Student: Which surface of the target does this nanobody cover? The target is a nucleotidyltransferase from Oscillospiraceae, possibly just one domain of it.

Target sequence: MSVYTTNEIADKVRPIAEAYGIDKVYLFGSYARGEATENSDIDFYVEFSKPLGLRYCSFFSDIEESVGKSVDIITKDGLYNPVTLSMNEPLIKRILEERKCIYE

Starting nanobody: QVQLQESGGGLVQPGGSLRLSCAASGDISYIYFVGWYRQAPGHQRELVAVKDSDGDTEYTESVKGRFTISRDNARKMVYLQMNSLKPEDTAVYYCNALRLLPGPRPGDKSRYWGQGTQVTVSS

This is the structural model for those sequences.
Amino acid sequence: MSVYTTNEIADKVRPIAEAYGIDKVYLFGSYARGEATENSDIDFYVEFSKPLGLRYCSFFSDIEESVGKSVDIITKDGLYNPVTLSMNEPLIKRILEERKCIYE
Amino acid sequence: QVQLQESGGGLVQPGGSLRLSCAASGDISYIYFVGWYRQAPGHQRELVAVKDSDGDTEYTESVKGRFTISRDNARKMVYLQMNSLKPEDTAVYYCNALRLLPGPRPGDKSRYWGQGTQVTVSS
């Protein structure tokens, strides 16, 4: 397995994000930092204003299939959830520092 | 971390029934979707059934009307009731959990898998 460029990931994600009505997709983590290896997961931060419901499972799977790698997806609602906000503060800082927008 | 362990697989004749169980351990507060996937030799892993925290469910077409996913949150259990089993249902069945929210610790994953349980349907 190769290490994708940011543009390659963006091309794979774009039709899926359009189909599901996603507002924004960002990379973060090792891919955003330029430190990814063949075994690195691809970390996405995603914003959408309308809940996906069960379609979130399909969205997640479609992203996985498109990139052919393990992925993690963080949603805006999850990241800023009041119940977990204090635990999420380091992750929020890391995303804000590293993120690269690949779809809007 | 979440750990998932399946049980209930076995050998059964066509038309028979099995009930798969999946015991969850660890911090399950952030798990939003639970589901079952299966993988036959030489095939990709495929979704069988999924259930969200609101109680909504979805099934792959080939199992609709025959399989039922259920969840017991108090016991941290997920079940798959499989009726009217056919030879094409032969596979390793995997329990799956998917977070919607970030985990409480750095490095927590979005998706967790069990080890799998074999279901064999043959005469």

Tutor: It covers a helix bearing the target's Leu54, Tyr56, Cys57, Phe60 and Glu64, a strand around Asp72, and a helical stretch from Gly78 to Leu91. Numbering runs sequentially along each chain, without an antibody scheme. The structures and binding outcomes here are computed predictions, not measurements. Each mutant is compared with the template, meaning the best design so far.

Student: Is there any binding penalty from p.Arg111Tyr in the nanobody?

Tutor: Yes, a large predicted penalty, so the template stays. The binder's Arg111, in CDR3, lies against the target's Phe60, hydrogen bonds to Ser61 and forms a salt bridge with Glu64. With tyrosine, the nanobody cannot be placed reliably, so there are no new contacts to read. Losing the positive charge opposite Glu64 is a plausible cause.

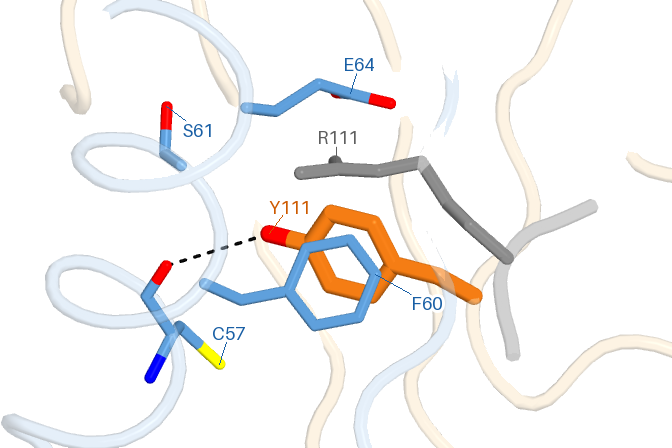
The site of p.Arg111Tyr, with the old side chain gray, the new one orange, and target residues Cys57, Phe60, Ser61 and Glu64 blue. In every panel, a dashed line is a polar contact in that particular model; some don't hold up in repeat predictions, and the text doesn't count them.

Student: Is p.Leu101Phe likely to strengthen binding?

Tutor: Yes, that is the prediction, and this mutant becomes the template. Leu101 in CDR3 touches the target's Gly78 and Asn81. Phenylalanine keeps only Gly78, which the binder's Pro102 stops touching. A flat ring may sit well over glycine, where no side chain covers the backbone, but the contacts alone do not explain the gain.

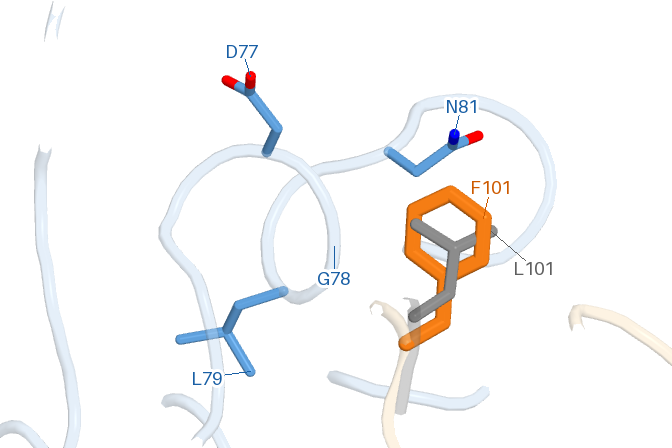
The mutation p.Leu101Phe beside target residues Asp77, Gly78, Leu79 and Asn81.

Student: Could you say whether p.Ser110Gln is a favourable change for binding?

Tutor: It is predicted to be neutral, so serine stays. At this CDR3 position, both residues touch the target's Phe60, hydrogen bond to the backbone of Ile73, and use their own backbone to bond to Asp72. Glutamine trades serine's side-chain bond to Asp72 for one to Tyr56, and rests against Asp72 and Ile73. Elsewhere, the binder's Leu98 and Leu100 lose the target's Cys57 and Tyr56 respectively, while its Phe101 moves from Gly78 to Thr84. The gains and losses seem to cancel.

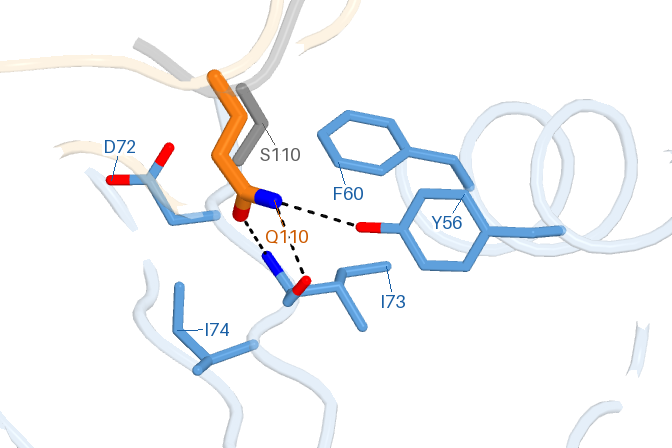
The mutation p.Ser110Gln with target residues Tyr56, Phe60, Asp72, Ile73 and Ile74.

Student: Which label fits p.Asp56Glu: beneficial, detrimental or neutral?

Tutor: Neutral, as modelled, and it is not kept. The binder's Asp56, in CDR2, only grazes the target's Leu54. Glutamate carries the same charge on a longer chain and makes fuller contact with that leucine, apparently to little effect.

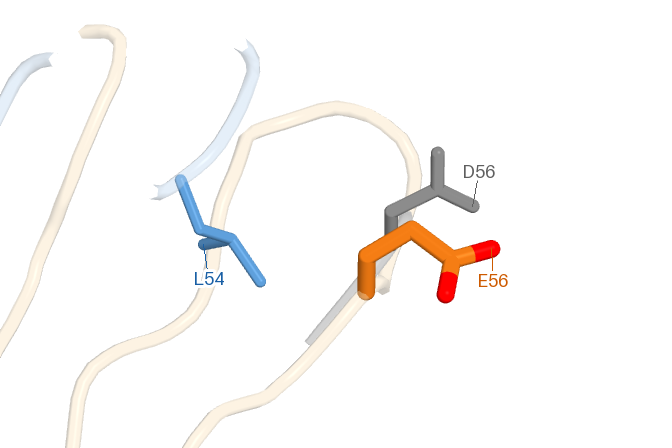
The mutation p.Asp56Glu next to the target's Leu54.

Student: Does p.Asp52Gln leave binding better or worse than the template's?

Tutor: Neither; predicted binding is about equal, and aspartate stays. Asp52 in CDR2 rests against the target's Leu54, whereas glutamine just brushes Gly53 and Leu54. This suggests that neither the charge nor that close contact is essential.

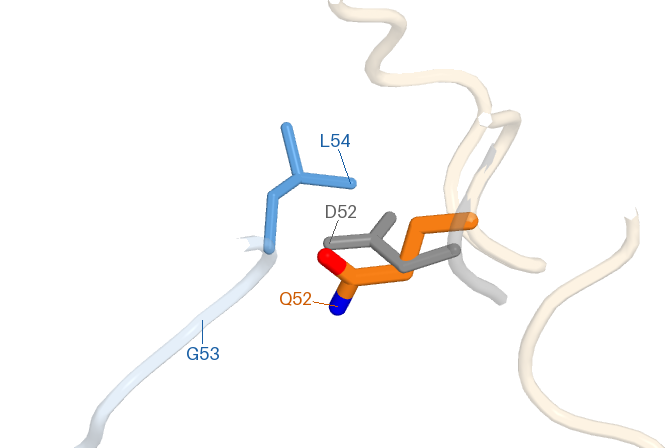
The mutation p.Asp52Gln near target residues Gly53 and Leu54.

Student: Does p.Val50Asn weaken binding?

Tutor: No, it is predicted to strengthen it, and Asn50 joins Phe101 in the template. Valine at this CDR2 position contacts the target's Leu54, while asparagine contacts Cys57. A small, uncharged amide may suit the space beside the cysteine better than a branched hydrocarbon, though no hydrogen bond to the target appears.

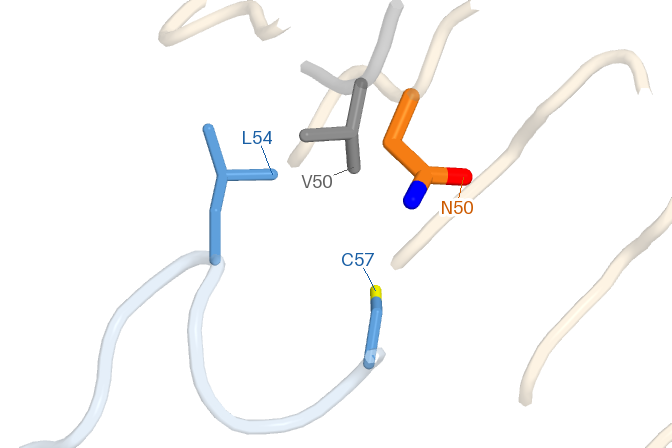
The mutation p.Val50Asn with target residues Leu54 and Cys57.

Student: Any binding penalty from p.Leu98Ile?

Tutor: None is predicted, and no bonus either, so leucine remains. Leu98 in CDR3 nestles against the target's Tyr56, Cys57 and Phe60, which isoleucine, branching nearer the backbone, only skims. The rest of the loop may compensate: its Phe101 exchanges the target's Gly78 for Thr84 and Met87, and its Pro102 gains Leu91, although its Pro104 loses Met87.

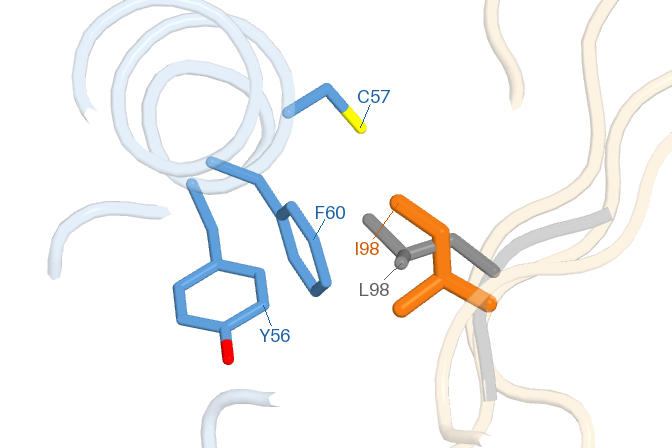
The mutation p.Leu98Ile facing target residues Tyr56, Cys57 and Phe60.

Student: Is p.Phe33Ile likely to strengthen binding?

Tutor: No, it is expected to weaken it, and the template is unchanged. Phe33 in CDR1 spans the target's Gly53, Leu54, Tyr56 and Cys57. Isoleucine keeps all but Gly53. The binder's Tyr32 picks up contact with Gly53 and Tyr56 and bonds to the Gly53 backbone, but its Tyr30 and Asn50 lose the target's Met87 and Cys57 respectively. A broad aromatic face probably covers this patch better.

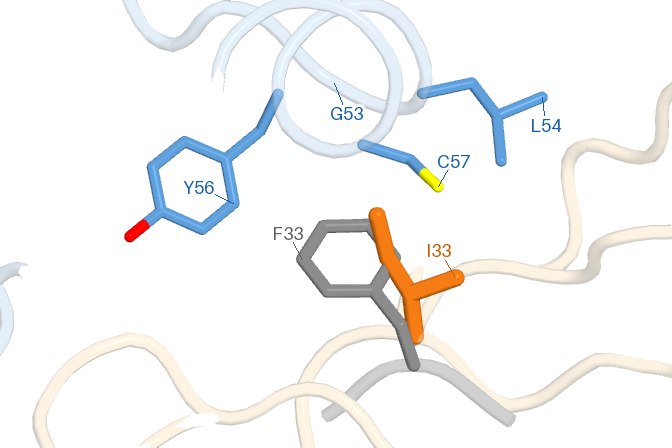
The mutation p.Phe33Ile among target residues Gly53, Leu54, Tyr56 and Cys57.

Student: Would p.Arg111Thr be a favourable change?

Tutor: No, it is computed to be strongly unfavourable, so arginine stays. In place of arginine's hold on the target's Phe60, Ser61 and Glu64, there is no dependable binding arrangement. A small polar residue fares as poorly as the large aromatic one, which points to a need for arginine's reach and charge.

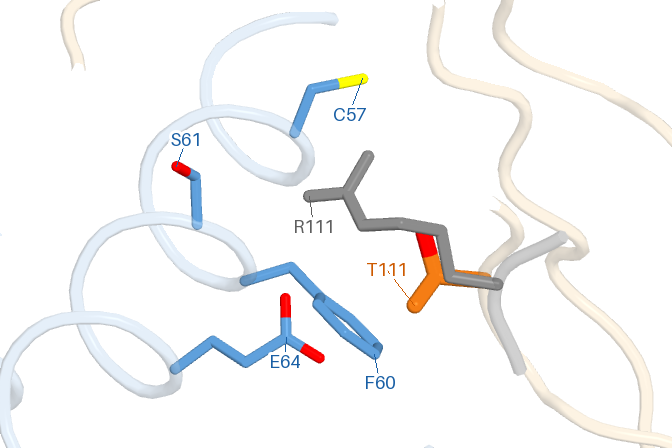
The mutation p.Arg111Thr with target residues Cys57, Phe60, Ser61 and Glu64.

Student: Choose one label for p.Asn50Asp: beneficial, detrimental or neutral.

Tutor: Detrimental, by a wide predicted margin, and asparagine is retained. Asn50 sits against the target's Cys57, but aspartate hardly reaches either Cys57 or Leu54. The binder's Glu58 also loses Leu54, and its Pro104 loses Met87. Asparagine and aspartate are nearly the same shape, and uncharged valine is tolerated, so charge is the likely problem. A carboxylate is costly to remove from water beside a nonpolar patch.

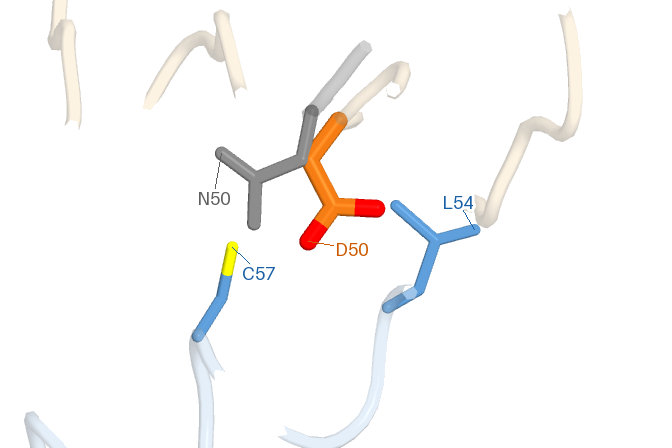
The mutation p.Asn50Asp beside target residues Leu54 and Cys57.

Student: Tell me whether p.Lys109Arg leaves binding better or worse.

Tutor: Better in the prediction, and it enters the template. Lys109 in CDR3 forms a salt bridge with the target's Asp41. Arginine preserves that, lies against Asp72 and forms a salt bridge with it, and hydrogen bonds to the Val71 backbone. Its broad guanidinium group can engage several partners at once, which probably explains the advantage. The binder's Phe101 also gains contact with the target's Leu79 and Leu91.

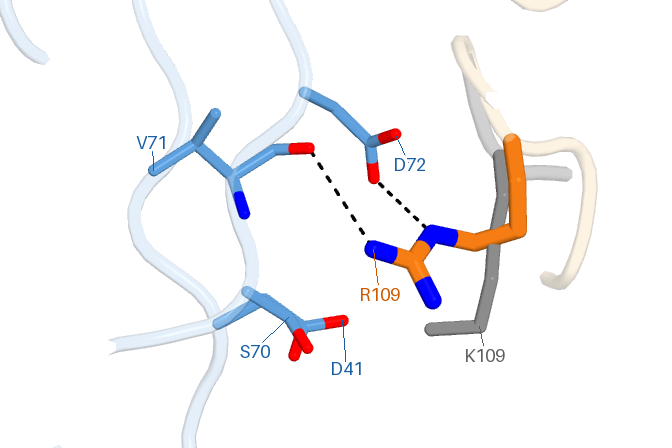
The mutation p.Lys109Arg with target residues Asp41, Ser70, Val71 and Asp72.

Student: Does p.Phe33Trp/p.Leu100Asp weaken binding?

Tutor: No, the pair strengthens modelled binding, and both are carried forward. Trp33 retains contact with the target's Leu54, Tyr56 and Cys57 and hydrogen bonds to the Gly53 backbone, which phenylalanine's ring cannot do. In CDR3, Asp100 keeps leucine's contacts with the target's Tyr56 and Thr75, including the backbone-to-backbone bond with Thr75. A further bond to Thr75 now comes from the aspartate side chain instead of the binder's backbone. This mutant alone cannot show which mutation deserves the credit.

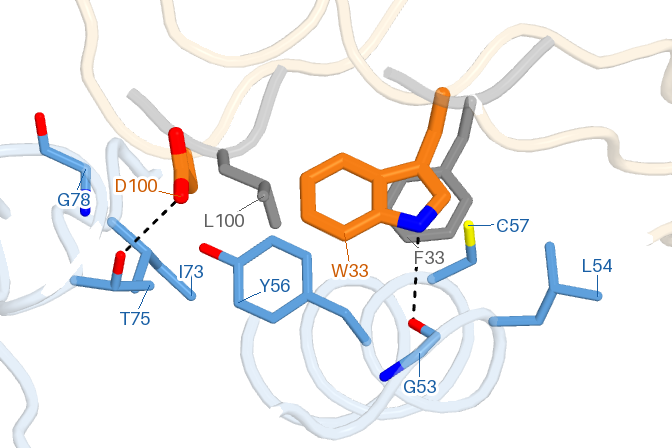
The mutations p.Phe33Trp/p.Leu100Asp with target residues Gly53, Leu54, Tyr56, Cys57, Ile73, Thr75 and Gly78.

Student: Does p.Arg109Val carry a binding penalty?

Tutor: Yes, a penalty is predicted, so Arg109 stays. Arginine's salt bridges to the target's Asp41 and Asp72 and its bond to Val71 give way to a glancing contact with Asp72. The binder's Phe101 also loses the target's Asn88. Valine presumably lacks both the length and the charge for this acidic site.

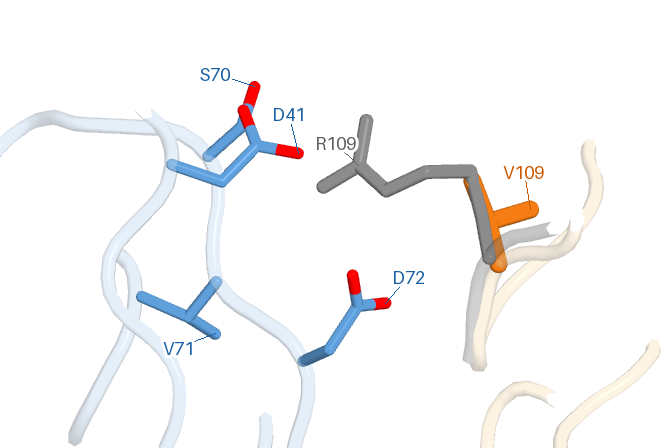
The mutation p.Arg109Val near target residues Asp41, Ser70, Val71 and Asp72.

Student: Is p.Asp52Thr/p.Arg109Gly likely to strengthen binding?

Tutor: No, predicted binding is far weaker, and neither is kept. Thr52 touches the target's Leu54 as aspartate does. Gly109 gives up arginine's links to Asp41, Val71 and Asp72, leaving only a faint touch on Asp72. The binder's Asn50 and Phe101 lose the target's Cys57 and Asn88 respectively. Removing arginine plausibly contributes, given the valine result, and glycine may loosen the loop, but an effect of threonine cannot be separated out.

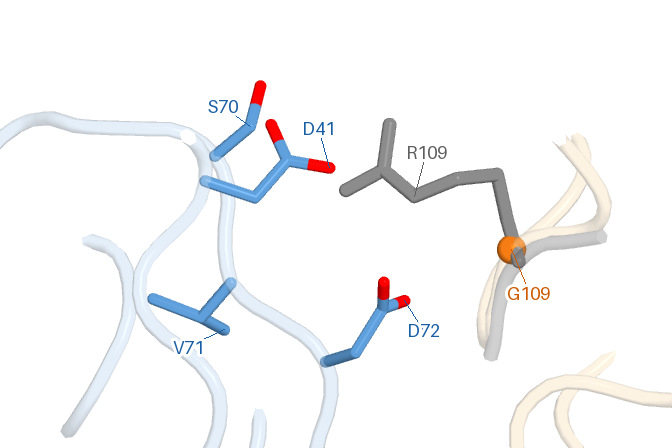
The mutation p.Arg109Gly with target residues Asp41, Ser70, Val71 and Asp72.

Student: On the current template, is p.Arg111Tyr favourable?

Tutor: No, the prediction is again strongly unfavourable, and the template stands. Arg111 here lies along the target's Phe60 and Glu64, with its hydrogen bond to Ser61 and salt bridge to Glu64 intact. Tyrosine once more leaves the nanobody's placement uncertain, so the improvements elsewhere do not seem to replace this anchor.

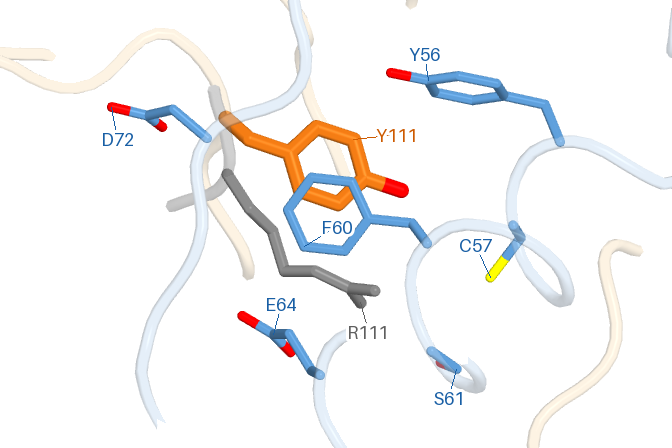
The mutation p.Arg111Tyr with target residues Tyr56, Cys57, Phe60, Ser61, Glu64 and Asp72.

Student: Is p.Asp100Leu beneficial, detrimental or neutral?

Tutor: Highly detrimental, as computed, so aspartate stays. Asp100 touches the target's Tyr56 and hydrogen bonds with Thr75, whereas the restored leucine merely grazes Gly78 and Asn81. The binder's Phe101 loses Ile74, and its Arg109 loses the Asp72 salt bridge while gaining a bond to Ser70. This isolates Asp100 as important when Trp33 is present, perhaps because it holds CDR3 against the strand. Leucine does reach Thr75 alongside Phe33, so the positions may be coupled, and a benefit from tryptophan alone is not established.

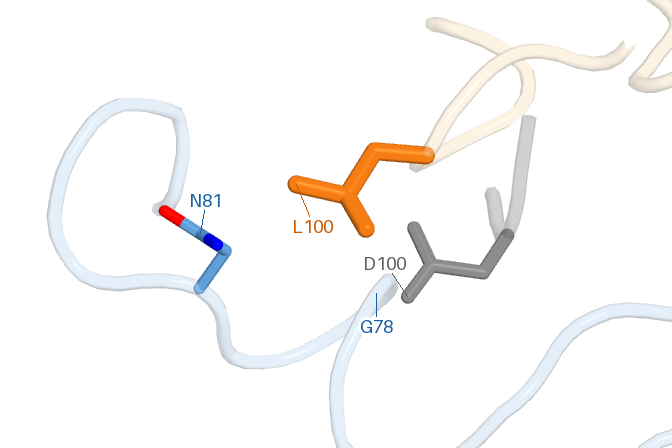
The mutation p.Asp100Leu, with the old binder laid onto the new pose, near target residues Gly78 and Asn81.

Student: Which design is best overall?

Tutor: The one carrying p.Phe33Trp/p.Val50Asn/p.Leu100Asp/p.Leu101Phe/p.Lys109Arg. It is predicted to bind far better than the starting nanobody, and its interface is modelled with confidence.

Final nanobody: QVQLQESGGGLVQPGGSLRLSCAASGDISYIYWVGWYRQAPGHQRELVANKDSDGDTEYTESVKGRFTISRDNARKMVYLQMNSLKPEDTAVYYCNALRDFPGPRPGDRSRYWGQGTQVTVSS

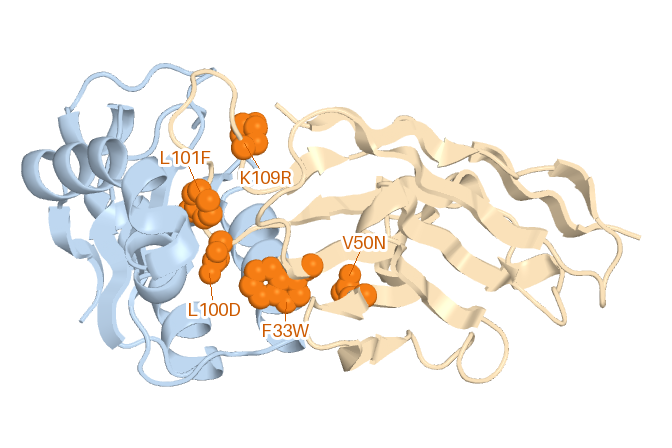
The whole final complex, with the target pale blue, the binder pale orange and the side chains that differ from the start as orange spheres.

Student: What does this target want from a binder?

Tutor: The predictions favour an interface carried largely by CDR3. That means arginine at binder position 111, facing the target's Phe60, Ser61 and Glu64, and arginine at 109, reaching Asp41, Val71 and Asp72. They also favour phenylalanine at 101 near the target's Gly78, and aspartate at 100 bonding to Thr75, at least alongside the binder's Trp33.

Over the target's patch from Gly53 to Cys57, they prefer an aromatic residue at binder position 33 and uncharged asparagine at 50. Binder positions 52, 56, 98 and 110 accept the single substitutions tried without clear gain. The changes to avoid, by these predictions, are replacing Arg111, putting a short uncharged residue at 109, removing the ring at 33, adding a negative charge at 50, and pairing Leu100 with Trp33.